# Reshaping a minibinder for CutA

The surface this binder covered on CutA, an archaeal divalent cation tolerance protein, was made of two helical stretches and their neighboring loops. It mixed aromatic rings and prolines with charged side chains and exposed backbone. Nothing here was measured experimentally: both the structures and the binding effects were computational predictions.

Target sequence: MSSSRDCDIYGVAVNIPPEFADQLMDAIDSVMEPVYPGYRRCFYYYPVKGTWKTMESANPYNGSKGEITVAEELRIKFVCRKEDISSVLQKIREVHPYEEPAIDVVPQIGWKEFIPSL

Starting binder, 93 residues: MPDPRPFTEADVEEVAARVAARVGDVRSQIQPRRRGYLLILEYEDERVRRLRDERGEDVAVVASRRLERGADVERAADALVATLRAHARRVLR

In silico complex, binder last:
Amino acid sequence: MSSSRDCDIYGVAVNIPPEFADQLMDAIDSVMEPVYPGYRRCFYYYPVKGTWKTMESANPYNGSKGEITVAEELRIKFVCRKEDISSVLQKIREVHPYEEPAIDVVPQIGWKEFIPSL
Amino acid sequence: MPDPRPFTEADVEEVAARVAARVGDVRSQIQPRRRGYLLILEYEDERVRRLRDERGEDVAVVASRRLERGADVERAADALVATLRAHARRVLR
Repeated sequence: MSSSRDCDIYGVAVNIPPEFADQLMDAIDSVMEPVYPGYRRCFYYYPVKGTWKTMESANPYNGSKGEITVAEELRIKFVCRKEDISSVLQKIREVHPYEEPAIDVVPQIGWKEFIPSL
Repeated sequence: MPDPRPFTEADVEEVAARVAARVGDVRSQIQPRRRGYLLILEYEDERVRRLRDERGEDVAVVASRRLERGADVERAADALVATLRAHARRVLR
């Protein structure tokens, strides 16, 4: 790839039905190194509603083909090192109940980089 | 190099059976995917069925795994058992 995007960490967000959230967080934690010294399995999340219309070609976990679905979900966010991002994304896909999960990946700069004494 | 062997539906049924043998009552769903299957397992234990969250909704102890290629029934079952047990421990204390 000719991409010049080079960063040490990524912010990742994934939407998921709440009953699968613990499984997802455990699975992610199993394949990534801690970003924060002394702490692992660090996530934050908030409730959202997801909505979609299932097309006939899809294999839905939620909803019926041809119908609009509104589902209660959690949007789970965390930070992941560059070295682990591929393994993490693969694990998310592996355990996520949706055929096409909503996953966002954003390059981040660590806040401590702006404090010279740290 | 040889392609990893895909999971068949029979393989996925065997995964579910091995999990049930190790953790007890489990309800399973096998859903086809564009590639492979999704196996969803819900732990069915009376203690869990009596639980309600802060909103009064039923508590569910679930695990799921996409089973596509590199068929290894034992490895898949091990992962799902570990997931169900970890989840159950959190909700049952």

Each mutant was built on, and compared with, the best design up to that point, called the reference. All mutations were in the binder.

## 1. R34H and E68Y

What R34H and E68Y did, basically, was cut predicted binding sharply. Both positions sat in loops, where R34 had formed salt bridges with target E99 and E100, and E68 with target R93. The mutant could not be placed reliably on CutA, perhaps because those charge pairs were gone.

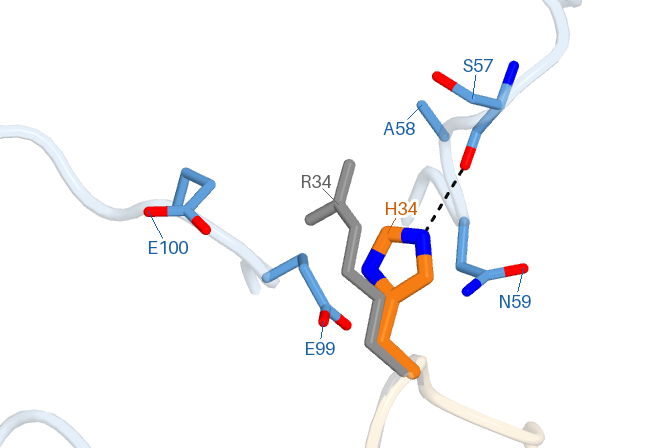
R34H near target N59, E99 and E100, with the old side chain gray, the new one orange and target residues blue. Each close-up shows one of several predicted models, with close polar atoms joined by dashes; the description keeps to bonds found in a majority of the models.

## 2. I40T and A63V

With I40T and A63V in place, the binder was predicted to fall far behind the reference. On strand 2, I40 had rested against target F20 and Y61, while A63 on strand 3 only grazed target Q23. No dependable binding pose emerged. Small, polar threonine may have suited the rings poorly, though the valine could also have contributed.

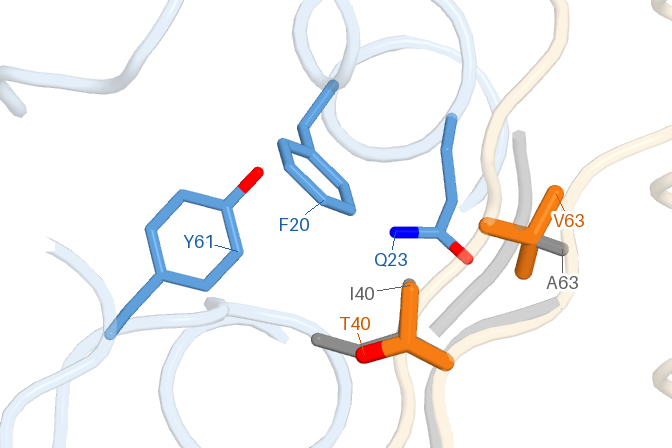
I40T and A63V overlaid on the earlier pose, with target F20, Q23 and Y61.

## 3. R33L

With R33L installed, the design proved a far inferior binder in the predictions. Loop residue R33 had hydrogen-bonded to the backbone of target N59 and P97 and leaned on target E99. Leucine's side chain cannot donate hydrogen bonds, which probably explained why the mutant found no convincing fit.

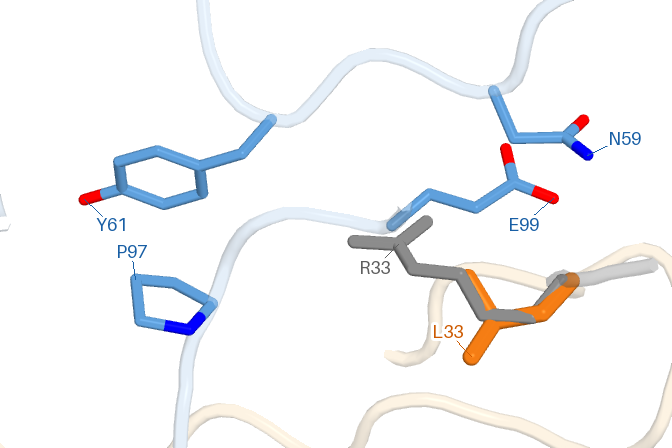
R33L overlaid on the earlier pose, with target N59, P97 and E99.

## 4. R35W

R35W reduced predicted binding. This loop arginine had sat near target R93, another positive charge, so removing it might have seemed helpful. Yet the tryptophan mutant had no well-defined pose, a result the contacts did not explain.

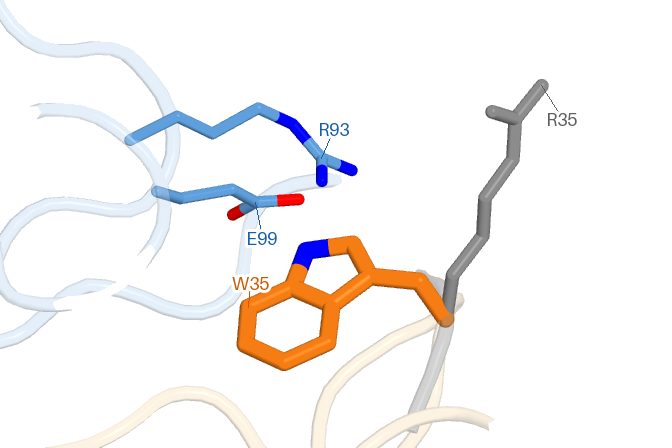
R35W beside target R93 and E99.

## 5. A86R and H87Q

With A86R and H87Q in place on helix 3, the binder was predicted to outbind the reference. A86 had made no lasting contact, whereas R86 lay against target D26 and formed a salt bridge. Q87, like the histidine, only brushed the surface, and binder R90 gained a salt bridge to target D22. Extra positive charge plausibly suited this acidic patch. Both mutations were carried forward.

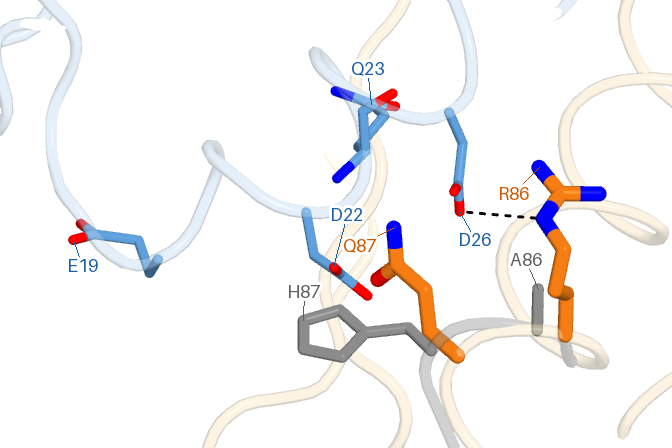
A86R and H87Q with target D22, Q23 and D26.

## 6. L38V and R66L

Carrying L38V and R66L, the design came out a much poorer binder computationally. L38 on strand 2 had contacted target P97, and R66 on strand 3 had hydrogen-bonded to the backbone of target R93, Y98 and E99. The mutant's placement was uncertain; valine's shorter reach, leucine's nonpolar side chain or both could have been responsible.

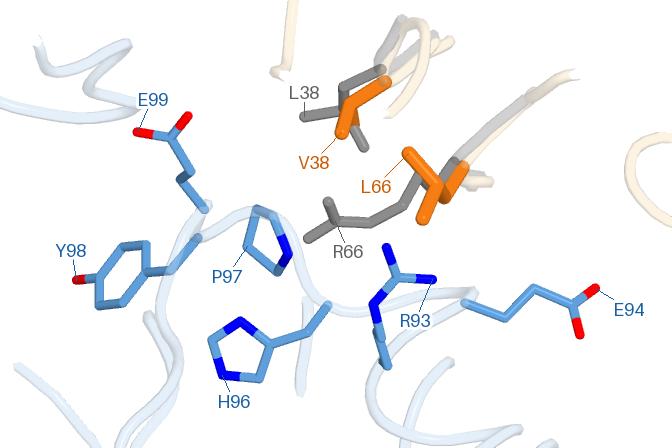
L38V and R66L overlaid on the earlier pose, with target R93, P97, Y98 and E99.

## 7. E68R and R86K

The effect of E68R and R86K was a large drop in predicted binding. K86 kept the salt bridge to target D26, but R68 put a like charge beside target R93 where there had been attraction. Binder R66 also lost three hydrogen bonds to the target backbone. The charge reversal seemed the likelier cause, though it was not tested alone.

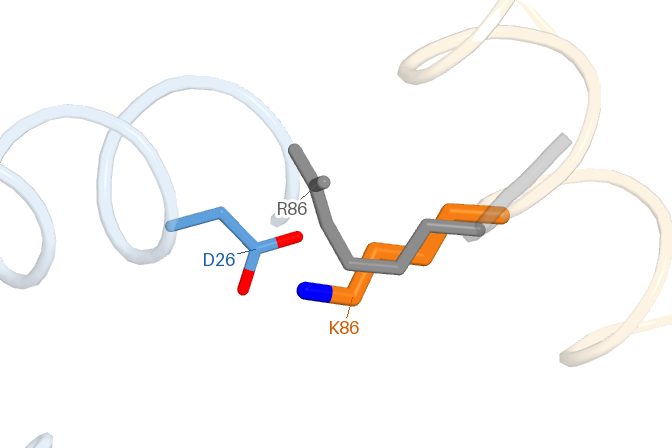
R86K beside target D26.

## 8. R66M and Q87N

With R66M and Q87N in place, the modelled binder greatly underperformed the reference. Q87 had only skimmed target D22, Q23 and D26, so suspicion fell mainly on methionine, which lacks the hydrogen-bonding tip of R66. There was no reliable pose from which to confirm that.

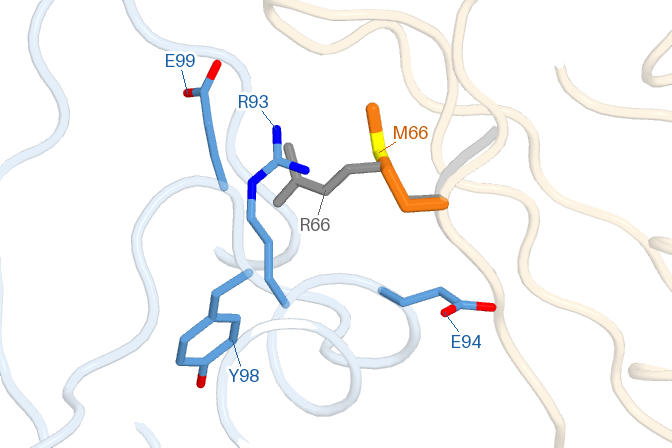
R66M overlaid on the earlier pose, with target R93, E94, Y98 and E99.

## 9. R66E and E68P

Installing R66E and E68P gave a far weaker predicted binder. No trustworthy complex formed. Glutamate could not replace arginine as a donor to the target backbone and may have repelled target E94, while proline removed the charge that paired with target R93.

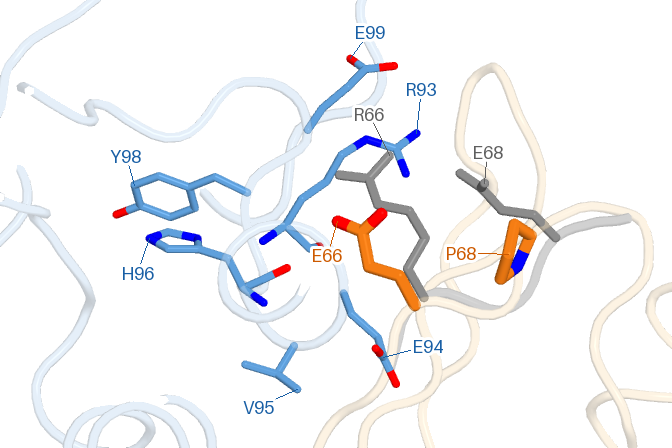
R66E and E68P overlaid on the earlier pose, with target R93, E94 and E99.

## 10. R65N

What R65N did was lower predicted binding. On strand 3, R65 had lain against target E94 in a salt bridge, but the shorter, neutral asparagine hardly reached it. Binder R33, R66 and R90 each lost a polar contact too, suggesting that this pair helped steady the wider interface.

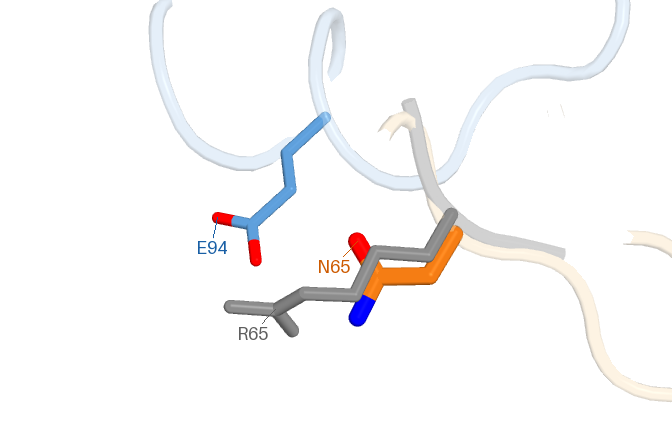
R65N beside target E94.

## 11. S64D and E68Y

With S64D and E68Y in place, the binder was expected to trail the reference badly. On strand 3, S64 had nestled against target F20 and hydrogen-bonded to target Q23 and the backbone of target V95. The mutant had no clear docking position. Aspartate may have been too large or too charged there, but tyrosine also removed the partner for target R93.

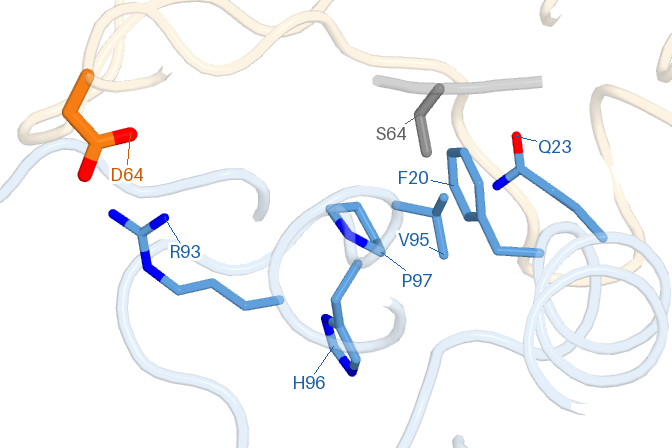
S64D overlaid on the earlier pose, with target F20, Q23 and V95.

## 12. R66W

With R66W installed, the design was an inferior binder by prediction. Tryptophan kept the backbone-to-backbone bond with target E94, contacted target E99 and hydrogen-bonded to the backbone of target H96. That apparently did not replace arginine's bonds to target R93, Y98 and E99. Binder R33 also lost its hold on target P97 and E99.

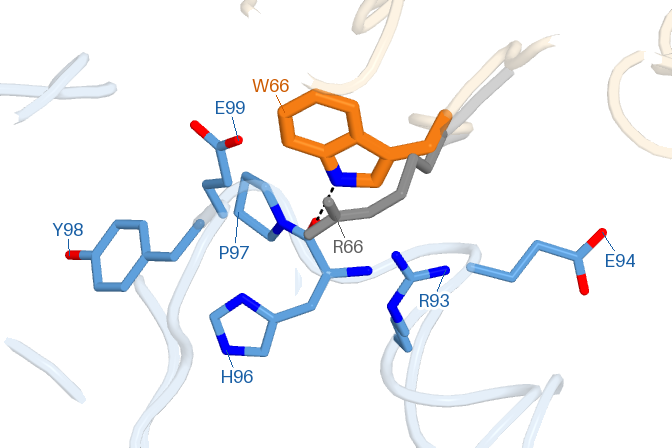
R66W among target R93, E94, H96 and E99.

## 13. Q31I and E57P

Together, Q31I and E57P boosted predicted binding. On strand 1, Q31 had only grazed target P60 and Y61, whereas I31 settled against target N59 and Y61. Loop position 57 made no steady contact before or after, and binder R66 lost its bond to target E99. Better nonpolar packing or a stiffer loop could have explained the gain. Both mutations joined the reference.

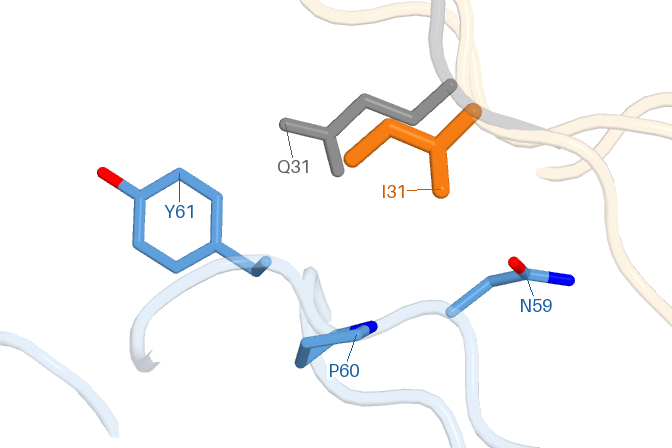
Q31I with target N59, P60 and Y61.

## 14. Q87H

With Q87H restoring the original histidine, the binder was predicted to underperform the reference. H87 pressed against target D22, which glutamine had merely brushed, but binder R86 lost its packing against target D26. The ring may have disturbed its neighbor, suggesting that glutamine had value despite its faint contacts.

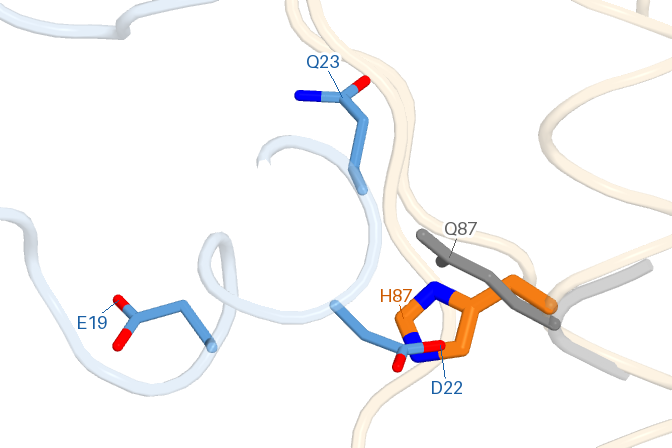
Q87H near target E19, D22 and Q23.

## 15. R33L and R35E

With R33L and R35E installed, the design proved a much worse binder in the calculations. Glutamate might have attracted target R93, but no credible pose appeared. R33L alone had already been very damaging, so losing its bonds to target N59 and P97 was probably enough.

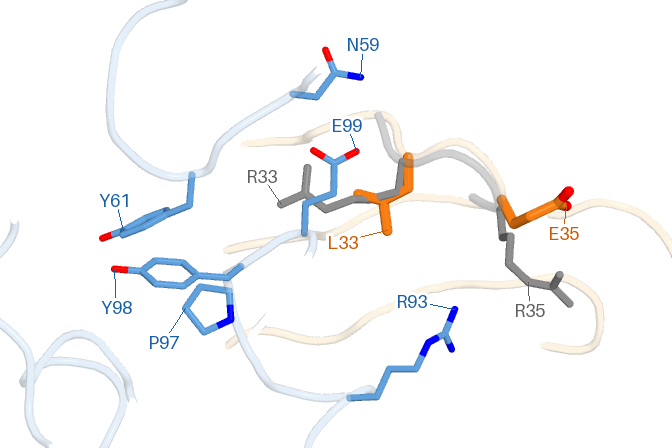
R33L and R35E overlaid on the earlier pose, with target N59, R93 and P97.

## 16. D58S

What D58S did, basically, was raise predicted binding. The loop aspartate had lightly touched target P18, and serine did likewise with target P18 and E19. Elsewhere, binder P57 now rested on target P18, binder R90 packed against target D22, and binder R35 was no longer close to target R93. Removing a negative charge near target E19 may have let the loop settle. D58S was kept.

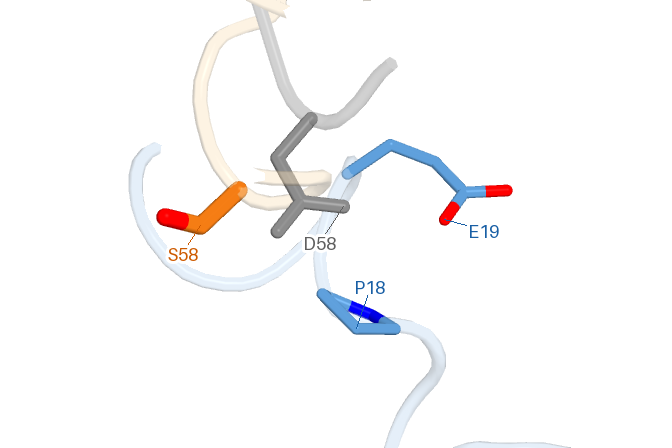
D58S beside target P18 and E19.

## 17. Q29R

With Q29R in place, the binder appeared roughly to match the reference in predicted binding. Glutamine on strand 1 had scarcely reached target Y61, while arginine lay against it and hydrogen-bonded to its backbone. However, binder I31 lost its packing on that same tyrosine, so gain and loss may have cancelled. The mutation was not kept.

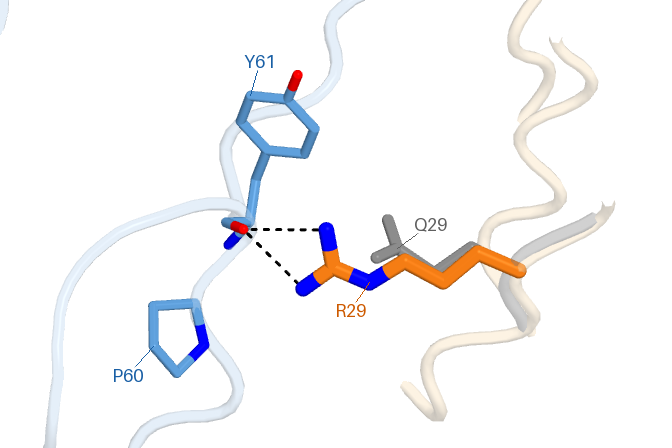
Q29R beside target P60 and Y61.

## 18. P57R and R66T

Installing P57R and R66T produced a far inferior predicted binder. R57 traded proline's packing on target P18 for a salt bridge with target E72. T66 hydrogen-bonded to the backbone of target R93 and E94 but no longer packed against the former. Binder A60 and R90 also lost contacts with target E19 and D22, respectively. The damage could not be assigned to either mutation alone.

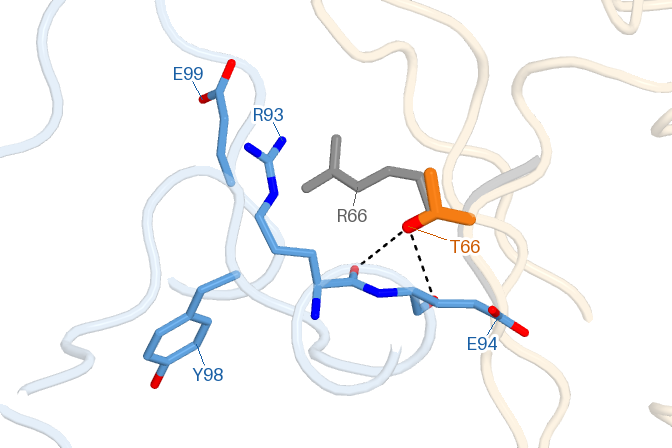
R66T with target R93, E94, Y98 and E99.

## What CutA wants from a binder

The best design was mutant 16, which carried Q31I, E57P, D58S, A86R and H87Q. It was predicted to bind far better than the start, with a confidently modelled interface.

Final sequence: MPDPRPFTEADVEEVAARVAARVGDVRSQIIPRRRGYLLILEYEDERVRRLRDERGPSVAVVASRRLERGADVERAADALVATLRRQARRVLR

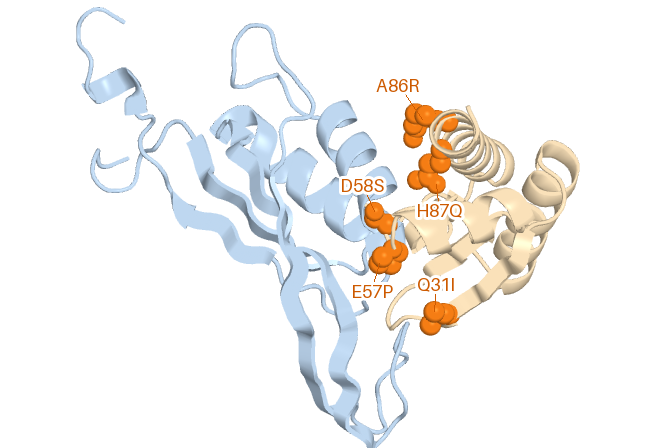
The final complex, with the target pale blue, the binder pale orange and side chains that differ from the start as orange spheres.

The predictions favored nonpolar side chains over the target's rings: binder I31, I40 and V62 across target F20 and Y61, L38 on target P97, and P57 on target P18. Among them, small, polar S64 bonded to target Q23 and V95.

They also favored arginines in two roles. Binder R33 and R66 bonded to exposed target backbone, while R65 paired with target E94, and R86 and R90 covered the acidic patch of target D22 and D26. Binder E68 supplied a negative charge for target R93. At the edges, serine was preferred to aspartate at position 58, and glutamine to histidine at 87.

The changes to avoid, by prediction, were leucine at 33, tryptophan at 35, asparagine at 65 and every replacement tried at 66. Shrinking L38 or I40, charging S64, or replacing R34 or E68 also looked unfavorable, although those changes, like most at 66, were only seen alongside a second mutation.